# A nanobody against a Thermoprotei nucleotidyl transferase domain protein

The starting design is a 119-residue nanobody (VHH) modelled against a polymerase nucleotidyl transferase domain-containing protein from Thermoprotei.

Target sequence: MSSGVEYFIERTEKRKKYFVKYKDYCRLIKRELTKKFGSVRVIVFGSTVRGDYNPALSDIDILVVTSRKLSSRERAAIINFIRNKIIRDPEAPFEIHIASEKEHREWYKKFIDKQIEI

Starting nanobody: QVQLVESGGGLVQAGGTLKLSCAASGSISSFIILAWYRQAPGKQRELVASIVGRRSTNYADSVKGRFTISKDNAENTLYLRMNSLKPEDTAVYYCKAIRLRGDTPYAYWGQGTQVTVSS

Here is the predicted structure of the unmutated complex.
Amino acid sequence: MSSGVEYFIERTEKRKKYFVKYKDYCRLIKRELTKKFGSVRVIVFGSTVRGDYNPALSDIDILVVTSRKLSSRERAAIINFIRNKIIRDPEAPFEIHIASEKEHREWYKKFIDKQIEI
Amino acid sequence: QVQLVESGGGLVQAGGTLKLSCAASGSISSFIILAWYRQAPGKQRELVASIVGRRSTNYADSVKGRFTISKDNAENTLYLRMNSLKPEDTAVYYCKAIRLRGDTPYAYWGQGTQVTVSS
């Protein structure tokens, strides 16, 4: 029990800064993606935006919206760039989604209760 | 090619609880969106709750705090636990799942399960 509680506390401490400052991290992501890949929109949704997150358990859900539909290889390149060049922390709680404008309108926006655009 | 089958509906008194299940014929972890909809007689089908990605749960305002969406990847099943049921919750409940095949999203619907809440 105490080692399980210690894990939870440590995980919370490692991840908490990302939730508290999520807008700053997402602005950094948008800026660096724009430099590398051209203009994109960055939308954040889920428990982080609602404010009911648990730092140890929750994800920070990010939707990167592109002007055109990207291939699986192109999407992987963006995700890898975010994780390996921008954030560079395997403990960071980001879940990254890539969608075209059409896919955002048709498939994501309808299912999300609260979102903000960075 | 993916089948979704709802179960767990029925007749319950106001204030009661039901747990709906939606069994998928394929891996539920492959879906980017899982959702419950409902349609009351004479009304349009409405979104009740969703899971986007791994863990992002979302709820219609009318059910927030009373309903819980969850999934079990090992059982390939999506759930909706409905507490504090009201007559206004009476509807046919449908599950919906969205998966990318390559770069294209495909939507799949179940056939629905009836929930009737009596006063």

Numbering is sequential along each chain and follows no antibody scheme. All structures and binding changes here are computed, with nothing measured at the bench.

The nanobody gathers side chains from its framework and all three CDR loops around F111, on a target helix. CDR2 also rests on target F45 and forms salt bridges with target D59. CDR3 lies against target W107 and reaches a polar patch made of target K69, S71, S72 and R75. Each mutant is built on the baseline, meaning the best design so far, and compared with it.

## Backbone contacts and the polar patch

Y59→K replaces a CDR2 tyrosine whose backbone hydrogen-bonds to target D113. Following this mutation, the target is predicted to be bound less well than by the baseline. The mutant has no reliable pose. Lysine could make the same backbone bond, so that contact does not explain the loss.

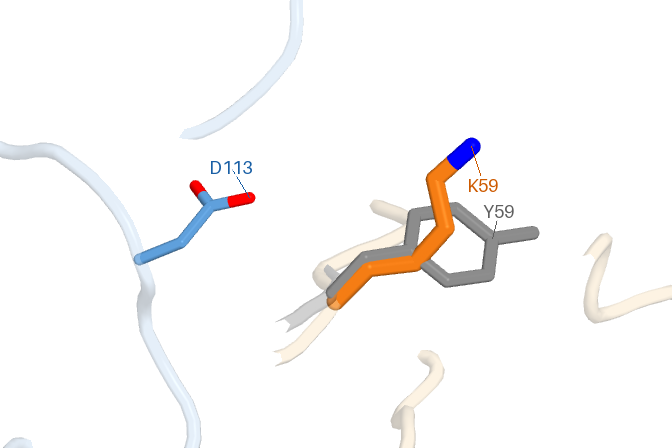
Y59→K beside target D113, with the old side chain in gray, the new one in orange and the target in blue. These views use one predicted model apiece and draw its polar contacts as dashes; the text goes by what most predictions agree on, which may be fewer bonds.

T57→V and K96→N alter a CDR2 residue whose backbone bonds to target R50 and a CDR3 residue that leans on target F111. Against the target, this mutant is predicted to perform far worse than the baseline. Its placement is uncertain, and neither mutation can be singled out.

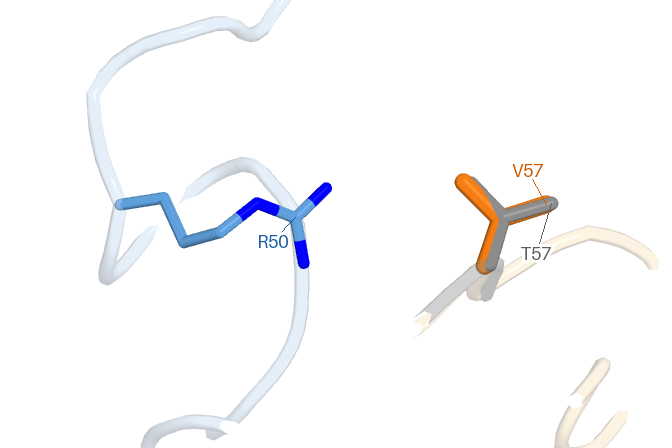
T57→V beside target R50.

N58→E comes with D103→G. Binder N58 lies along target F111, I112 and D113, bonding to the backbone there, while binder D103 engages the whole polar patch, including a salt bridge to target R75. With this pair, the interaction is expected to be strongly disfavoured. No dependable pose emerges. An acid near target D113 and the loss of the aspartate side chain are both plausible costs.

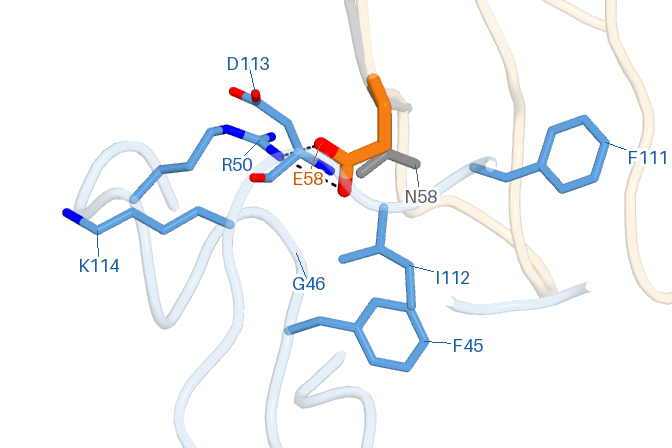
N58→E among target residues including R50, F111, I112 and D113.

T104→D changes a CDR3 threonine that hydrogen-bonds to target K69. According to the structural model, it increases binding, and this mutant becomes the baseline. The aspartate forms a salt bridge with target K69, while binder D103 stops packing against that lysine. The gain may come from the charge pairing or simply from replacing threonine.

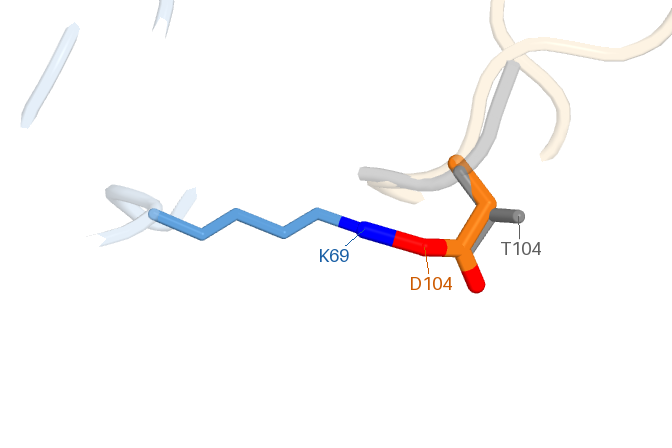
T104→D beside target K69.

## CDR2 and the surface around target F45

V52→L and S56→A change two CDR2 residues that touch target F45, with the valine also meeting target Y108 and F111. The prediction flags this pair as probably tighter than the baseline, and both are carried forward. Both new residues stay on target F45, and the leucine keeps target Y108 while trading F111 for H97 and I112. Binder A35 and Y37 leave target F111, and binder S50 loses its bond to that residue's backbone. The longer leucine may fill this largely hydrophobic surface better.

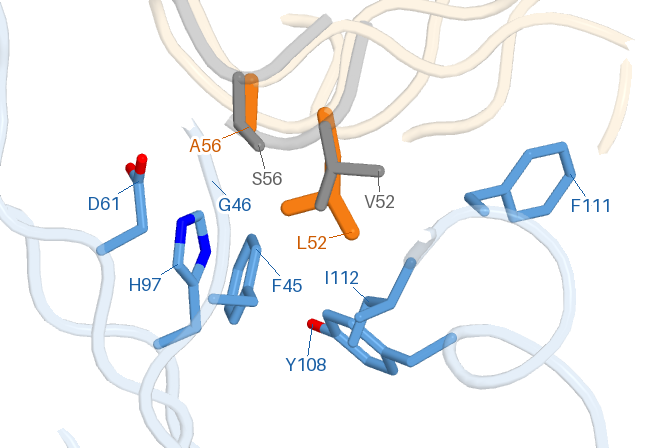
V52→L and S56→A among target residues including F45, H97, Y108, F111 and I112.

L52→V takes back the leucine touching target F45, H97, Y108 and I112, leaving binder A56 in place. After this reversion, the target is expected to be held less well than by the baseline. The earlier contacts with target F111 return, and those with target H97 and I112 go. This isolates a benefit of leucine, probably its reach, so binder L52 stays.

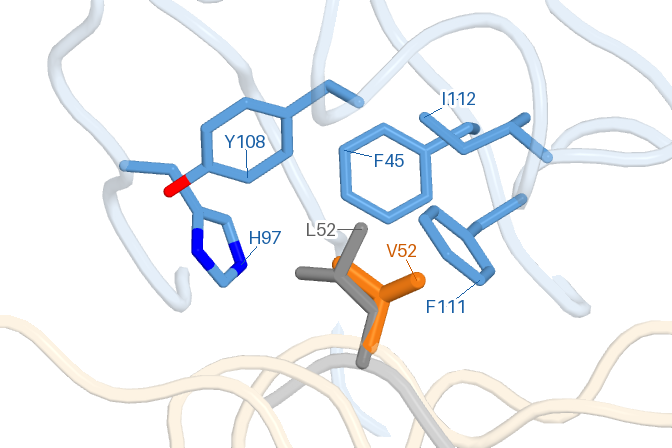
L52→V with target F45, H97, Y108, F111 and I112.

T57→D and N58→Y come next. In this baseline, binder T57 only grazes target R50, while binder N58 bonds to the backbone of target K110 and touches target F111 and D113. The mutant's computed performance falls far below the baseline's. It cannot be placed with confidence, so the roles of added charge and added bulk remain unresolved.

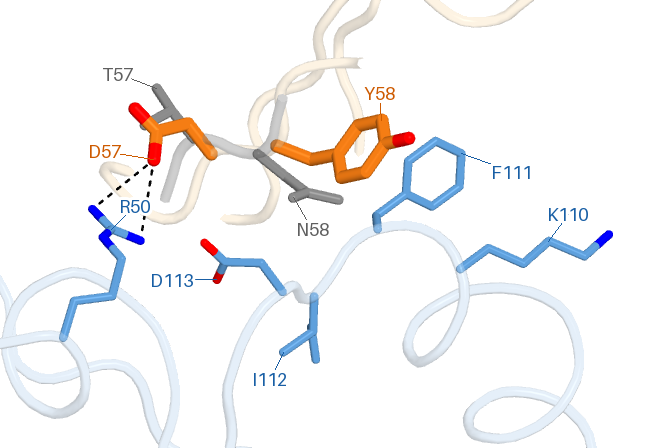
T57→D and N58→Y with target R50, K110, F111, I112 and D113.

## Around target W107 and D59

P105→E replaces a CDR3 proline resting on target W107. In this mutant, the modelled interaction is disfavoured. The glutamate touches and hydrogen-bonds to the tryptophan but sits close to target E103. Binder D104 loses its salt bridge, and binder D103 loses some contacts with target S71 and S72. Repulsion between like charges may be shifting the loop.

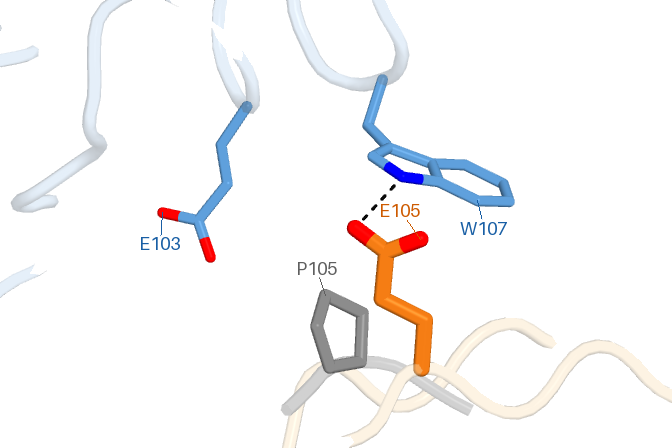
P105→E with target E103 and W107.

G53→H and R55→N change a glycine that skims target E95 and H97, and an arginine that pairs with target D59 and bonds to the backbone of target L57. The model indicates a large decrease in binding. It offers no trustworthy pose, though crowding where the glycine sat is one possible cause.

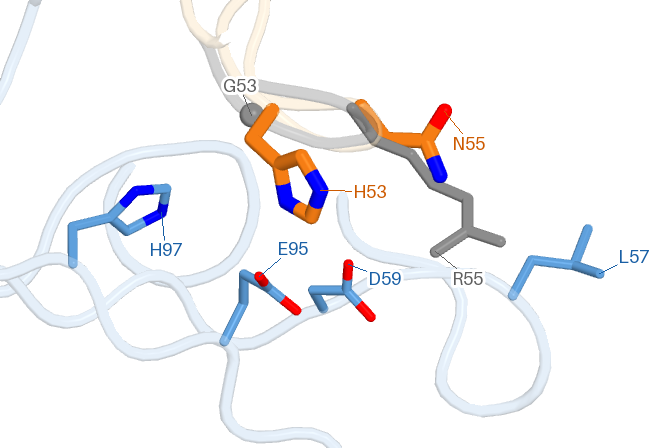
G53→H and R55→N with target L57, D59, E95 and H97.

R55→K and D104→W alter the salt-bridge partners of target D59 and K69, respectively. The pair is flagged in the prediction as probably much looser than the baseline. The lysine keeps the bond to the target L57 backbone and the tryptophan lies against target K69, but both salt bridges disappear. New contacts elsewhere with target W107 and R75 evidently do not compensate, and the loss cannot be assigned to either mutation.

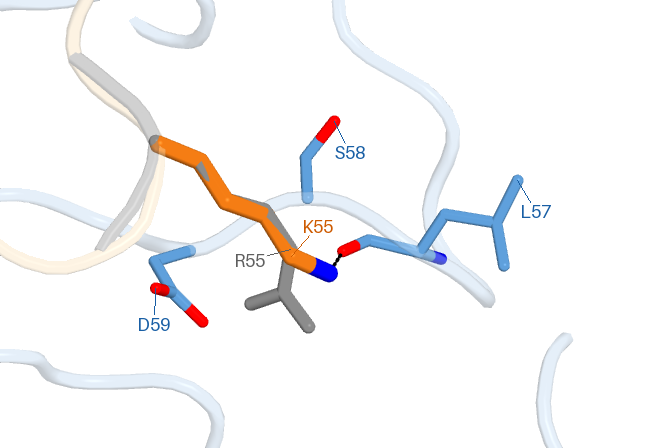
R55→K with target L57, S58 and D59.

I33→F enlarges a CDR1 side chain that sits against target F111. Following this mutation, the target is predicted to be bound far less well than by the baseline. The pose is unresolved, but a rigid ring may be too bulky for this closely surrounded spot.

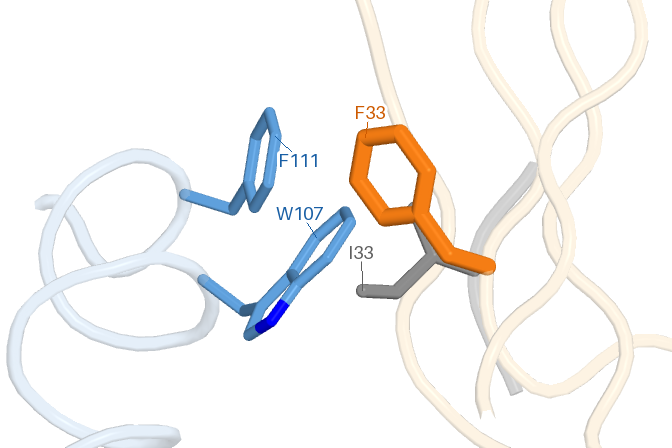
I33→F with target W107 and F111.

A107→V changes a CDR3 alanine in contact with target W107. Against the target, the mutant is expected to do worse than the baseline. The valine finds no lasting contact, and binder P105 also leaves the tryptophan, which binder I32 and I33 now touch. The branched side chain may not fit where a methyl group does.

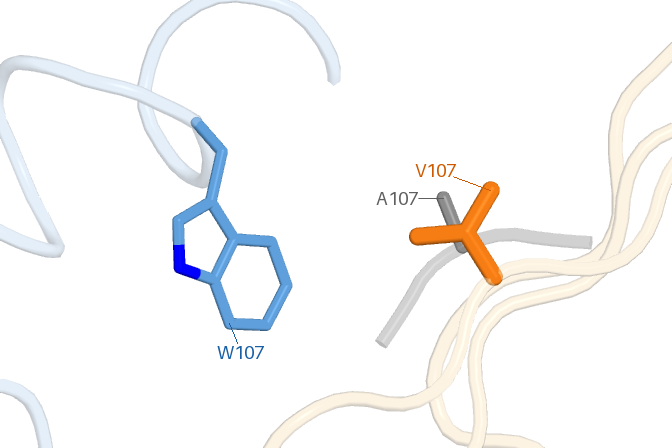
A107→V beside target W107.

P105→F puts an aromatic ring in place of the proline on target W107. Here the interaction is predicted to be strongly favoured, and the mutant becomes the baseline. The phenylalanine spans target E103, W107 and Y108, and the backbone of binder G102 gains a bond to target R75. Binder N58 leaves target F111, and binder D103 loses one bond to target S72. Broader packing against the helix's aromatic residues probably accounts for the gain.

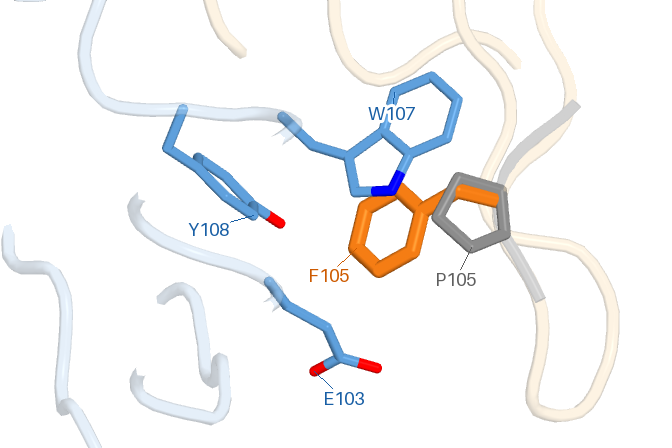
P105→F with target E103, W107 and Y108.

F105→K exchanges that ring, with its contacts to target E103, W107 and Y108, for a positive charge. According to the model, binding decreases. The lysine forms a salt bridge with target E103 and still touches W107, but misses Y108. Binder I98, L100 and D104 also lose contacts. Aromatic coverage seems to be worth more here than charge pairing.

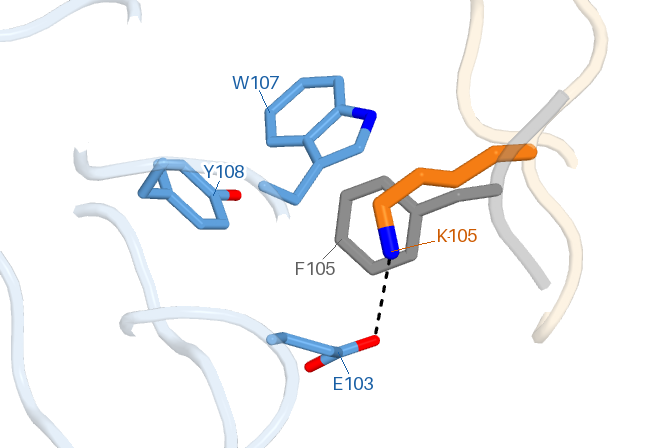
F105→K with target E103, W107 and Y108.

## Along the CDR2 and CDR3 contact surfaces

R55→Y and N58→K replace the arginine bonded to target L57 and D59 and the asparagine resting on target D113. The predicted binding is probably indistinguishable from that of the baseline, which is kept. The tyrosine lies against target S58 and D59, while the lysine runs along target K110 to D113 and bonds to the K110 backbone. Added packing may offset the missing salt bridge.

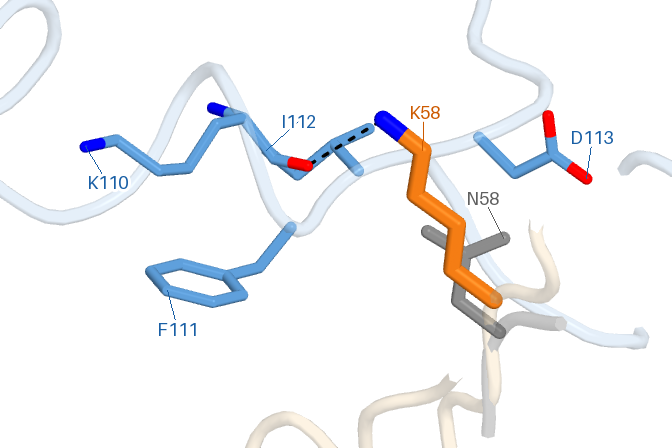
N58→K with target K110, F111, I112 and D113.

A56→P is combined with F105→K, changing the alanine on target F45 and the ring on target E103, W107 and Y108. With both in place, the target is expected to be bound far more weakly than by the baseline. There is no reliable pose. The drop exceeds that of F105→K alone, suggesting that proline adds a cost, perhaps by constraining the CDR2 backbone.

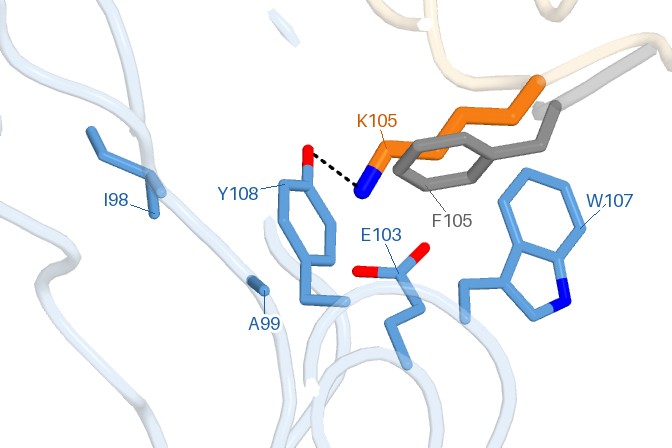
F105→K among target residues including E103, W107 and Y108.

G102→E adds a side chain to a CDR3 glycine whose backbone bonds to target R75. The mutant is predicted to perform on par with the baseline and is not carried forward. Its backbone now bonds to target S72 as well, and binder D103 regains a bond to that serine. The new carboxylate forms no salt bridge, which may be why little changes.

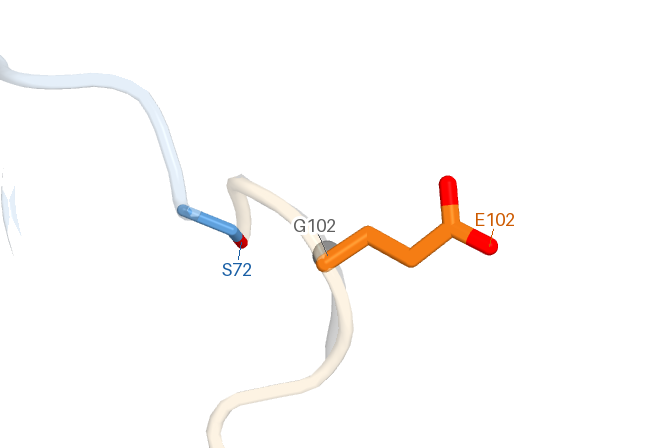
G102→E beside target S72.

G53→T and I98→M alter the glycine near target E95 and H97 and a CDR3 isoleucine on target W107 and F111. Under these mutations, the computed interaction is heavily disfavoured. Methionine keeps both aromatic partners. Threonine bonds to target D61 and touches H97, but binder L52, R54 and R55 lose contacts with target H97, E95 and D59, respectively. This hints that the threonine displaces CDR2, although it is not tested alone.

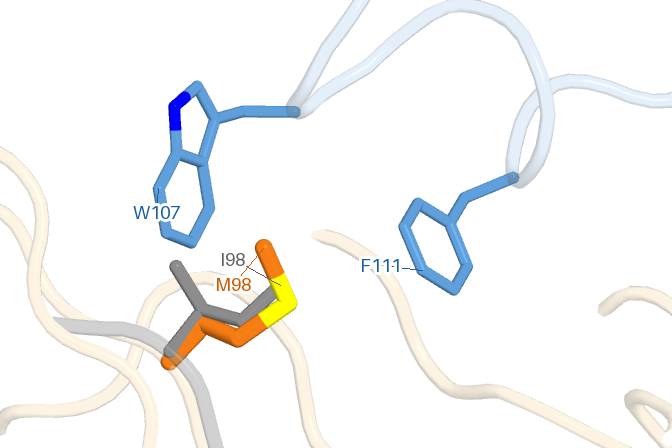
I98→M with target W107 and F111.

D104→Y replaces the aspartate paired with target K69. In the structural model, binding is essentially unaffected, and the baseline stands. The tyrosine makes no persistent contact with the target. The salt bridge therefore looks dispensable in this background, and contacts alone do not explain the earlier advantage of aspartate over threonine.

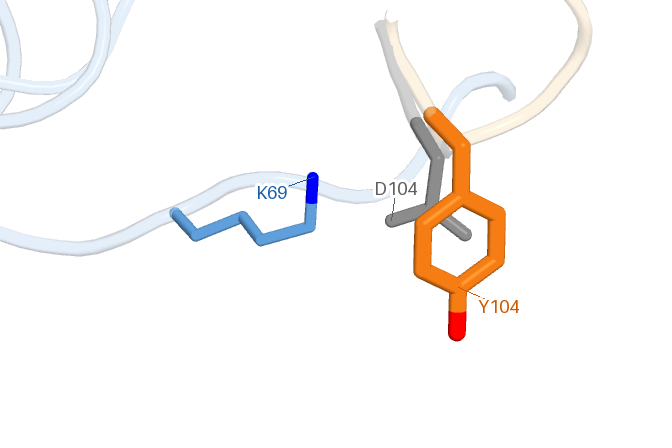
D104→Y beside target K69.

## The whole interface

The best design carries V52→L, S56→A, T104→D and P105→F. It is predicted to bind far better than the starting nanobody, and its interface is modelled with confidence.

Final nanobody: QVQLVESGGGLVQAGGTLKLSCAASGSISSFIILAWYRQAPGKQRELVASILGRRATNYADSVKGRFTISKDNAENTLYLRMNSLKPEDTAVYYCKAIRLRGDDFYAYWGQGTQVTVSS

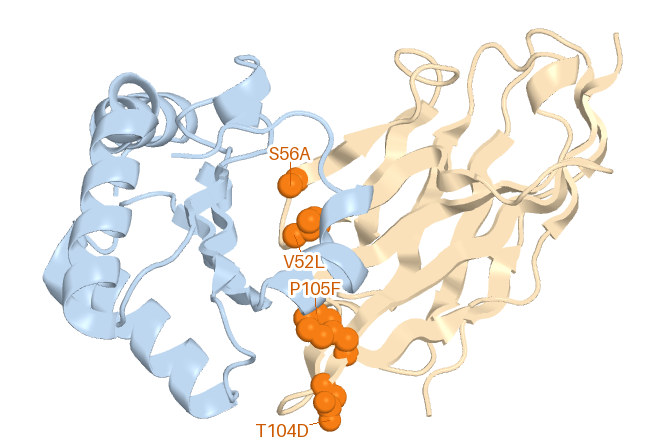
The final complex, with the target in pale blue, the binder in pale orange and the side chains that differ from the start as orange spheres.

The predictions favor hydrophobic coverage of two neighbouring target surfaces. Phenylalanine at binder position 105 covers target W107 and Y108 and does better than proline or either charged residue tried. Leucine at binder position 52 reaches across target F45, H97 and I112 and does better than valine. Around them, binder I33 and I98 hold target F111, and alanines at binder positions 56 and 107 sit on target F45 and W107.

Polar contacts flank this core, with binder R54 and R55 facing target D59, and binder residues 102 to 104 facing target K69, S72 and R75. These edges allow some variation: glutamate is tolerated at binder position 102, tyrosine at 104, and tyrosine at 55 together with lysine at 58.

The predictions argue against extra bulk at binder positions 33 and 107, charge at 105 and lysine at 59. More tentatively, since the evidence comes from paired mutations, they favor keeping binder G53, T57 and D103 and avoiding proline at 56.